Scientist: The target is a DUF3658 domain-containing protein from Variovorax, possibly just one domain of it: MNDDIYDAELSPSEGARVAKLSQAELSLIDAALFSQVSDDWRKVARVVGMAMLSMPDRLSEVPDVFFAKRVGLLVELGRLESQGDLRRMRFSEVRRIPA

The starting design is a 94-residue minibinder: MEEEEEEIYEALLRKIDEDRSEIPPEDREEIEGFVDRLVDGLPPEAAERLIRLGFARLIRRSPERAERYRRALERVLRELRRAAREVEERRRRR

The predicted pose of the binder on its target:
Amino acid sequence: MNDDIYDAELSPSEGARVAKLSQAELSLIDAALFSQVSDDWRKVARVVGMAMLSMPDRLSEVPDVFFAKRVGLLVELGRLESQGDLRRMRFSEVRRIPA
Amino acid sequence: MEEEEEEIYEALLRKIDEDRSEIPPEDREEIEGFVDRLVDGLPPEAAERLIRLGFARLIRRSPERAERYRRALERVLRELRRAAREVEERRRRR
């Protein structure tokens, strides 16, 4: 039926842009992502989209697939729980790890 | 809840595909990919804001096409609002 297609890779120009982000800017992105999760499963695409909308103008060019990579990092660090294939933000979900 | 937002998402993708003559092929692919990855599952108000963000990026890259992009944006947003009204009206009429 439909082939599974992974999210797009960062282009070279997008890669160069994200490589210049400061630790403070990365922390802002991560905080925005974290603010969009809850105790219930939520689609990664929704978490990413809502986080992007909360960014200041200077970060408005940061691509959605980079936000998705940051979600993956938060899962890897044990900050979020995931299900589904994180390489496909439309078809994966995350939630806050219970206290 | 998600089914209603999926209807809006599909209507938006259909409309973007129909506007191919106003948007260059490479920019159309970028917008379609953006919509495909992100807009699914968002409330209509958030979807509108993300679509505006995508078009703003295109306008900044190609200011000479700004009027063309604004016309395409208006058509896409009109479809989003129409689809959202249809979903809301069905919920009220039960």
């Amino acid at each position: 039926m439909n082939d599974d297609i992974y999210d797009a890779e960062l282009s070279p120009s997008e890669g160069a842009r994200v490589a210049k982000l400061s630790q403070a800017e990365l922390s802002l992105i991560d905080a925005a992502l974290f603010s969009q999760v809850s105790d219930d499963w939520r689609k990664v695409a929704r978490v990413v989209g809502m986080a992007m909308l909360s960014m200041p103008d200077r970060l408005s060019e940061v691509p959605d697939v980079f936000f998705a990579k940051r979600v993956g990092l938060l899962v890897e660090l044990g900050r979020l729980e995931s299900q589904g294939d994180l390489r496909r933000m439309r078809f994966s979900e995350v939630r806050r790890i219970p206290a | 809840m998600e089914e209603e937002e999926e209807e809006i998402y599909e209507a938006l993708l259909r409309k973007i595909d129909e506007d191919r003559s106003e948007i260059p092929p490479e920019d159309r692919e970028e917008i379609e990919g953006f919509v495909d990855r992100l807009v699914d599952g968002l409330p209509p108000e958030a979807a509108e804001r993300l679509i505006r963000l995508g078009f703003a990026r295109l306008i900044r890259r190609s200011p000479e096409r700004a009027e063309r992009y604004r016309r395409a944006l208006e058509r896409v947003l009109r479809e989003l609002r129409r689809a959202a009204r249809e979903v809301e009206e069905r919920r009220r009429r039960r």

What does the site look like?

Colleague: It includes a largely nonpolar helical face on the target, made of A45, V48, G49, M50, M52 and L53, with charged residues such as K43, E61, D64 and R90 around it. The binder meets it with three helices and the loop between helices 2 and 3. All structures and binding effects here are computed, and would take experiments to confirm.

Scientist: Each variant is compared with its parent, the best design so far. What does L13F in binder helix 1 do?

Colleague: It is predicted to be neutral. Neither leucine nor phenylalanine makes lasting contact with the target, so the larger side chain seems to have little to offer. The parent stays.

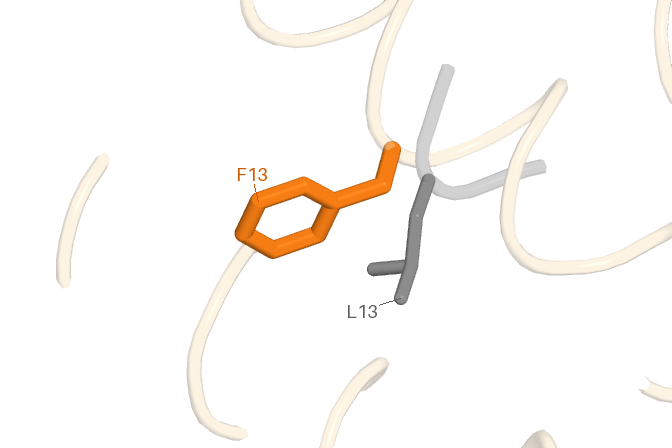
Close-up of L13F, with the old side chain gray and the new one orange; target residues, blue in these views, are too distant to appear. Each close-up shows one of several predicted models, with close polar atoms joined by dashes; the discussion ignores those that don't recur across predictions.

Scientist: What about F34R in helix 2 together with R60E in helix 3?

Colleague: The pair is predicted to be deleterious, and no reliable binding arrangement emerges. In the parent, F34 grazes the target's M52 and D64, while R60 forms a salt bridge with the target's E61. Reversing that charge could cause repulsion, but either change might be responsible.

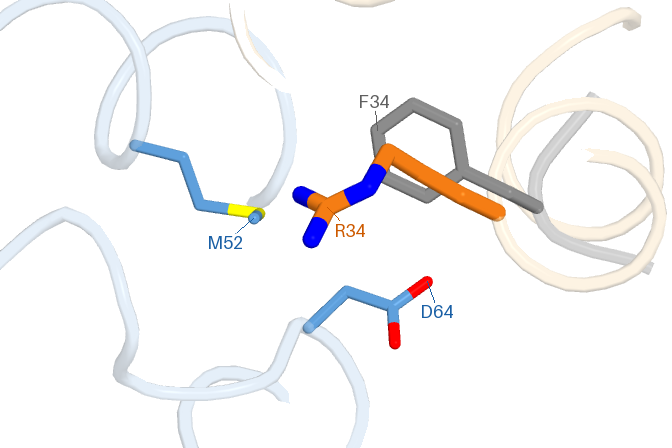
F34R beside the target's M52 and D64.

Scientist: And R49F in helix 3?

Colleague: That is predicted to destabilize the complex, leaving the binder's placement uncertain. R49 lies against the target's L53 and hydrogen-bonds to its backbone. A phenylalanine side chain cannot supply that bond, which may explain the loss.

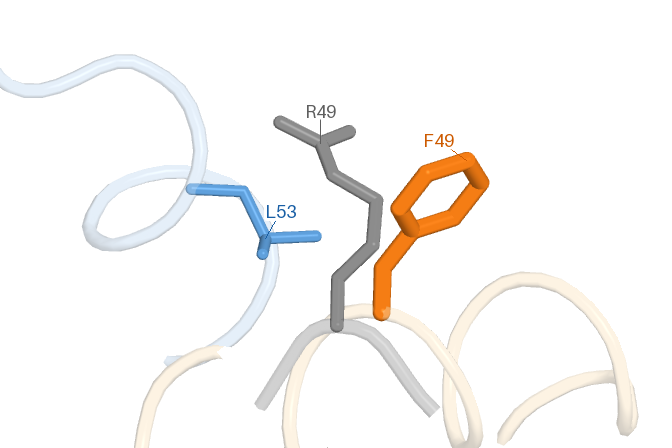
R49F next to the target's L53.

Scientist: How does R37K in helix 2 fare with L50M in helix 3?

Colleague: The modelled interface is about as good as before. K37 keeps the salt bridge to the target's D64 but gives up arginine's contacts with D7, V65 and M89. The binder's M50, like leucine, rests on the target's G49 and L53, and adds M52. Charge and nonpolar character are conserved, plausibly why the pair is tolerated. Neither is carried forward.

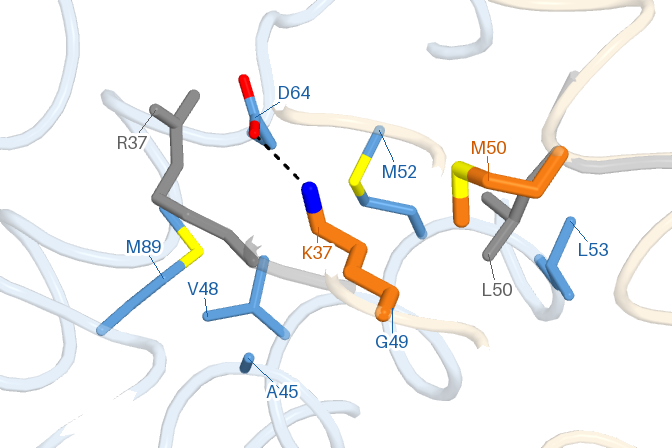
R37K and L50M, with the old binder overlaid on the new pose, near target residues including G49, M52, L53 and D64.

Scientist: What happens with L38R in helix 2?

Colleague: The modelled interface deteriorates, with no dependable docking position. L38 nestles against the target's A45, V48 and D64. That spot is mostly nonpolar, and probably a poor home for a long, charged side chain.

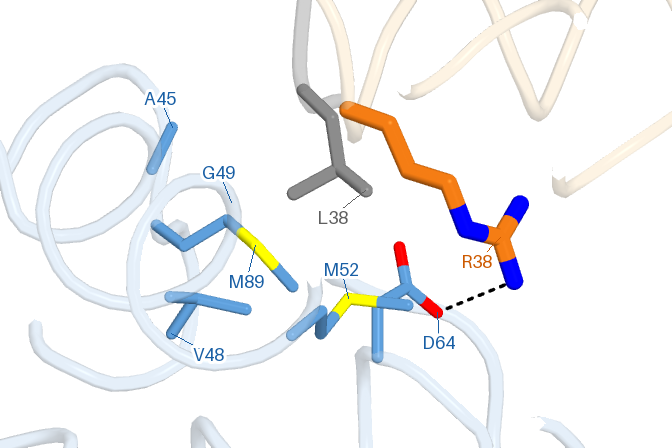
L38R among target residues including A45, V48 and D64.

Scientist: Next is D40P in the loop, with A46P in helix 3.

Colleague: Together they are predicted to stabilize the complex greatly, and this variant becomes the parent. P40 trades aspartate's salt bridges with the target's K43 and R90 for packing against R90. P46 touches the target's M50, as alanine does. The binder's E6 now pairs with R90 and its L53 meets the target's S60, though its E30 comes near the target's like-charged E14. Proline restricts the backbone, so the pair may hold the loop and the start of helix 3 in a suitable shape. Their separate contributions are unknown.

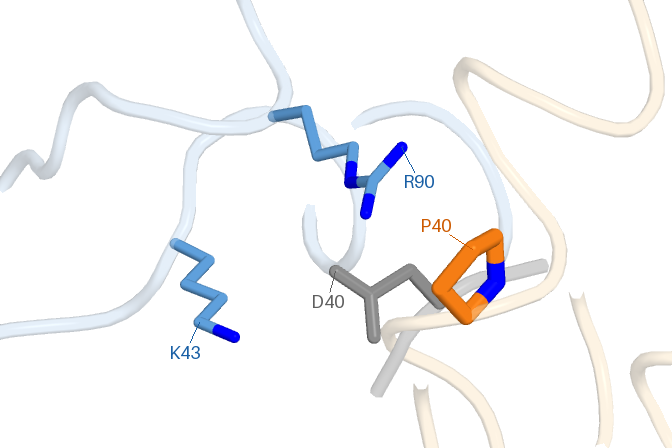
D40P with the target's K43 and R90.

Scientist: What does E6K in helix 1 do?

Colleague: Its predicted effect is neutral, so the parent stands. E6's salt bridge to the target's R90 disappears, and lysine finds no steady partner. The binder's E30 also leaves the target's E14. Either the bridge is worth little or those effects offset each other.

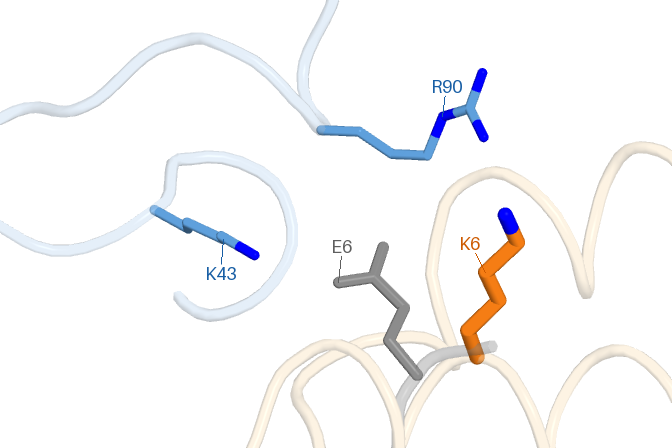
E6K near the target's K43 and R90.

Scientist: And R37H combined with L50F?

Colleague: That variant is predicted to be strongly deleterious. H37 retains only the target's D7, losing V65, M89 and the D64 salt bridge. F50 keeps the target's M52 but loses G49 and L53, and the binder's F34 comes away from M52 and D64. Histidine is short and mostly uncharged, and phenylalanine may be too bulky, but the blame cannot be divided.

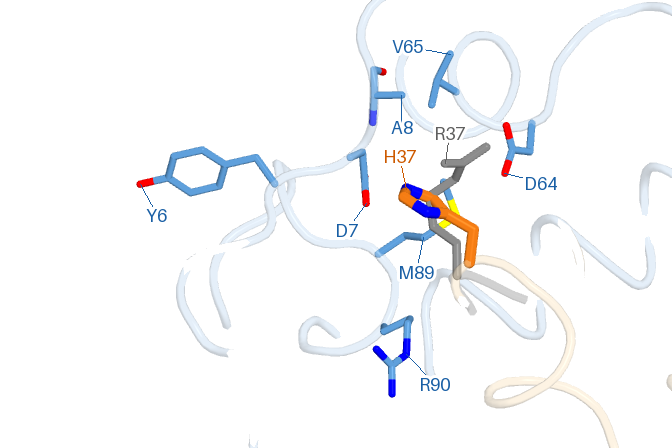
R37H amid target residues including D7, D64, V65 and M89.

Scientist: What about L42P in the loop?

Colleague: The modelled interface deteriorates sharply. Proline still touches the target's R46 and M50, as leucine does, so those contacts don't explain it. Elsewhere, the binder's P40 loses the target's R90 and its L53 loses S60, suggesting that a proline here distorts the loop and shifts the binder.

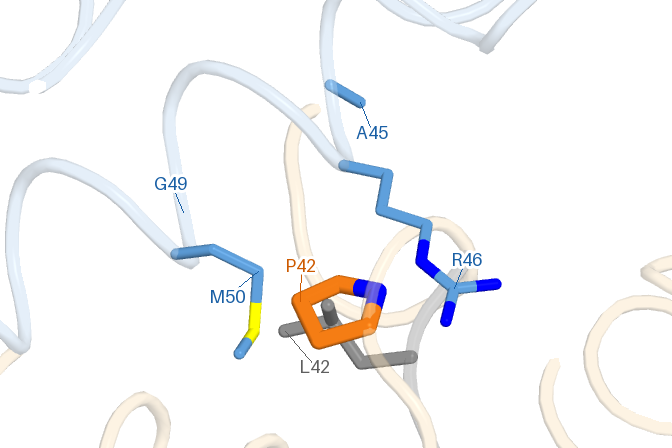
L42P against the target's A45, R46, G49 and M50.

Scientist: How does L53Y in helix 3 turn out?

Colleague: It is predicted to destabilize the complex. Tyrosine keeps leucine's contact with the target's S60, hydrogen-bonds to that residue's backbone and reaches M52. However, the binder's R60 no longer lies against the target's E61. The ring may crowd this edge of the site, although the contacts give no clear answer.

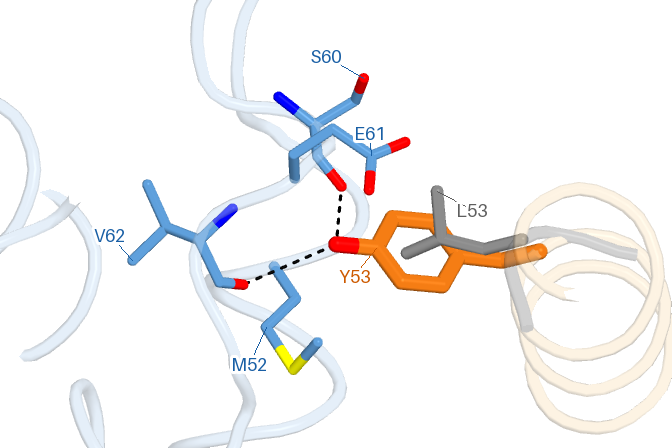
L53Y beside the target's M52, S60, E61 and V62.

Scientist: And R37Y on its own?

Colleague: A large destabilization is predicted. Tyrosine hydrogen-bonds to the backbone of the target's Y6 and leans on R90, abandoning D7, V65, M89 and the D64 salt bridge. The binder's E6 also loses its bridge to R90. Alongside the lysine and histidine variants, this suggests that position 37 needs a positive charge that reaches D64.

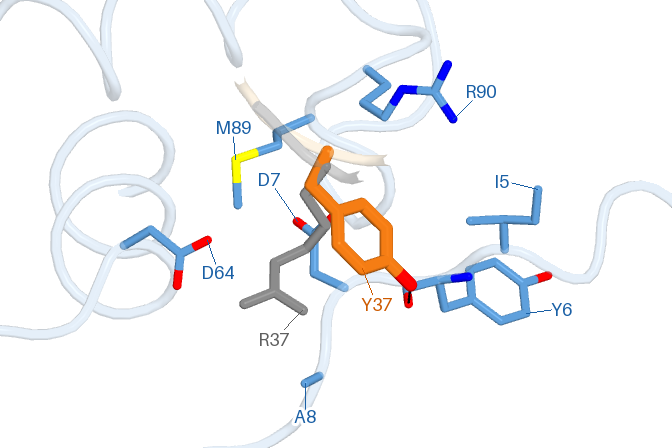
R37Y with target residues including Y6, D7, D64 and R90.

Scientist: What comes of F34Y with L53Q?

Colleague: They are predicted to be neutral, and neither is kept. Y34 sits against the target's M52 and D64 just as phenylalanine does. Q53 loses the target's S60 and only brushes its M52 and L53. The binder's R61 gains a salt bridge to the target's E61, while R60 stops packing there. Leucine therefore looks dispensable at binder position 53, at least in this pairing.

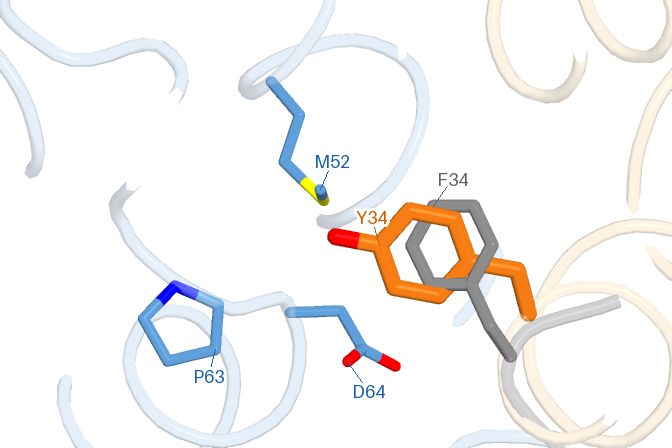
F34Y next to the target's M52, P63 and D64.

Scientist: What does L38N do?

Colleague: It is predicted to be highly deleterious. Asparagine touches and hydrogen-bonds to the target's D64, but loses leucine's contacts with A45 and V48. As with arginine, the likely problem is a polar group where the target needs nonpolar cover.

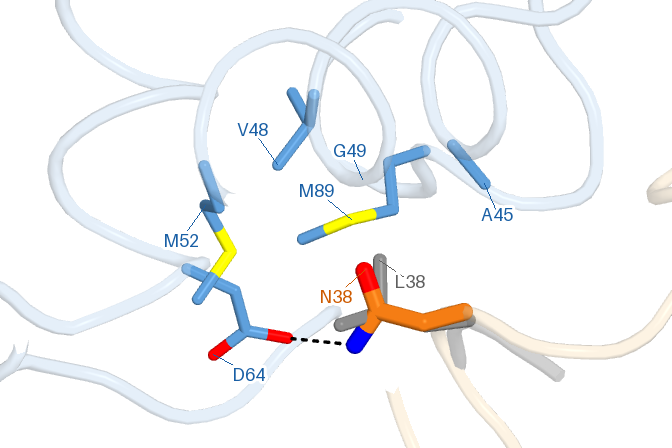
L38N facing target residues including A45, V48 and D64.

Scientist: And Y9E in helix 1?

Colleague: The modelled interface improves, making this the new parent. Y9 has no persistent target contact in the outgoing parent, whereas E9 forms a salt bridge with the target's R90, taking over from E6. The binder's E5 also pairs with the target's K43, and its E30 moves away from E14. An acidic face on helix 1 seems to suit this basic patch.

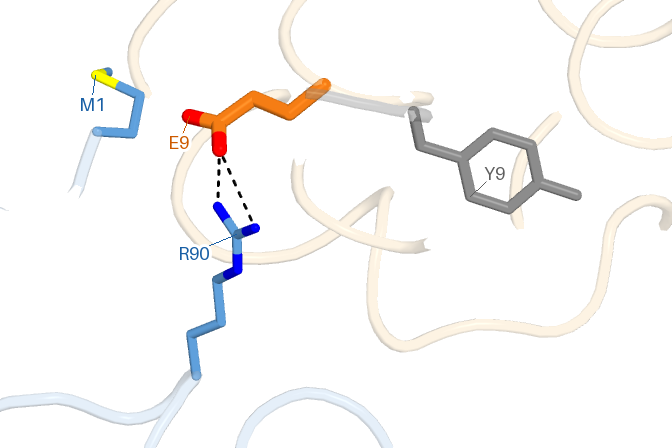
Y9E near the target's M1 and R90, with the old binder overlaid on the new pose.

Scientist: What about D36A in helix 2?

Colleague: It is predicted to be beneficial and is carried forward. Alanine keeps the backbone hydrogen bond to the target's R90, but drops aspartate's salt bridge to it and the contact with M1. The binder's L38 and L50 also lose the target's M89 and M52, respectively. These losses don't explain a gain. Perhaps alanine's preference for helices helps, and E9 makes another acid at R90 unnecessary.

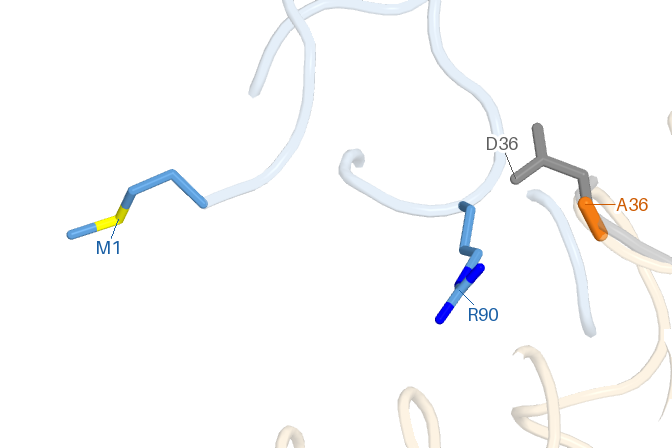
D36A beside the target's M1 and R90.

Scientist: How does E6D compare?

Colleague: The prediction is neutral, and the parent remains. E6 now only skims the target's R90, while aspartate forms a salt bridge with it. As with E6K, pairing this position with R90 appears to matter little.

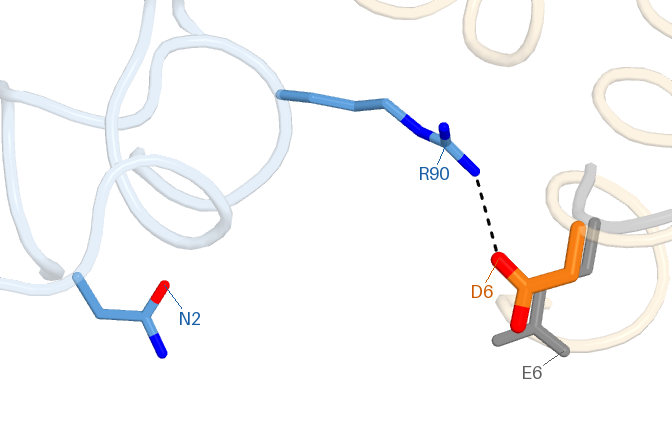
E6D near the target's N2 and R90.

Scientist: What happens with E5K in helix 1 plus P46M?

Colleague: The modelled interface deteriorates badly. K5 loses glutamate's salt bridge to the target's K43 and makes only glancing contact with R90. M46 keeps the target's M50 and adds its L53. A positive charge near the basic patch could be costly, as could losing proline's rigidity, but this variant cannot separate them.

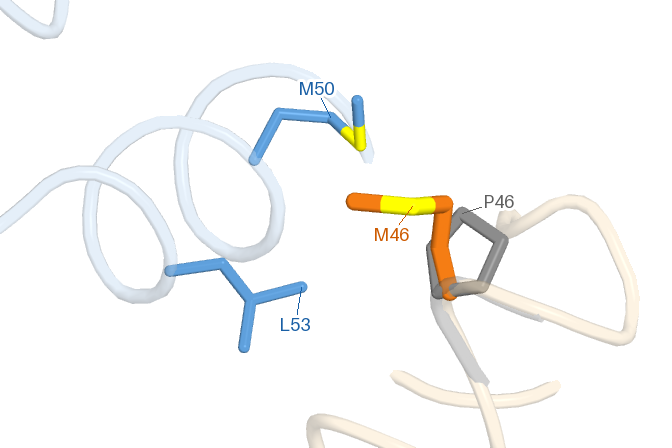
P46M against the target's M50 and L53.

Scientist: And L50A?

Colleague: It is predicted to be neutral and is not retained. Leucine rests on the target's G49 and L53, whereas alanine scarcely reaches L53. The binder's L38, L42 and P43 pick up contacts with the target's M52, G49 and R46, respectively, which may compensate.

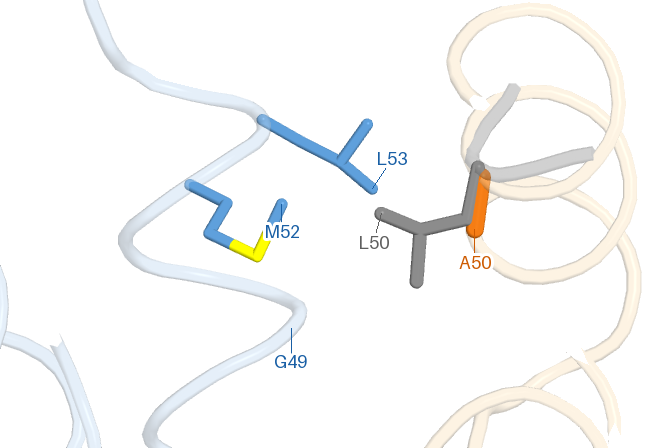
L50A with the target's G49, M52 and L53.

Scientist: Which design is best overall?

Colleague: The one carrying Y9E, D36A, D40P and A46P. Its interface is confidently modelled and predicted to be far better than the starting one.

Its sequence is: MEEEEEEIEEALLRKIDEDRSEIPPEDREEIEGFVARLVPGLPPEPAERLIRLGFARLIRRSPERAERYRRALERVLRELRRAAREVEERRRRR

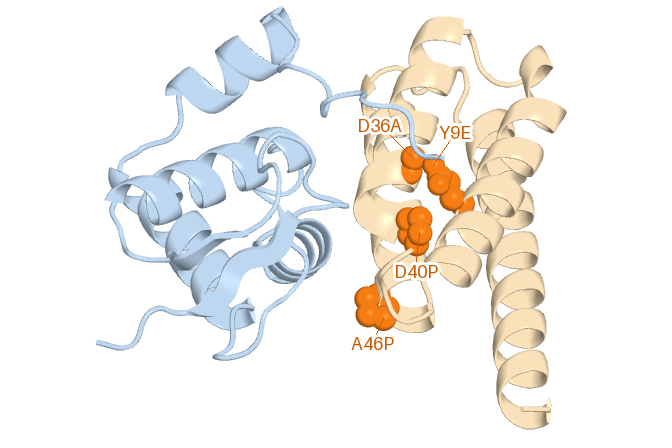
The whole final complex, with the target pale blue, the binder pale orange and side chains that differ from the start as orange spheres.

Scientist: So what does this target want from a binder?

Colleague: The predictions favor a nonpolar side chain at binder position 38, covering the target's A45 and V48, and a long, positive one at 37, reaching D64. They favor leucine at 42, against the target's R46 and M50, and arginine at 49, bonding to the backbone of its L53. Prolines at 40 and 46 are favored as a pair, along with alanine at 36 and glutamate at 9, facing the target's R90.

The case for an acid at binder position 5, an aromatic at 34 and arginine at 60 is less certain, because those were only changed in combinations. Positions 6 and 13 look permissive, and 50 accepts alanine.

The predictions argue against polar side chains at 38, aromatics at 37, proline at 42, phenylalanine at 49 and tyrosine at 53. At this site, an added hydrogen bond or salt bridge does not by itself make a better modelled interface, especially when it displaces nonpolar packing or the charge pairing with the target's D64.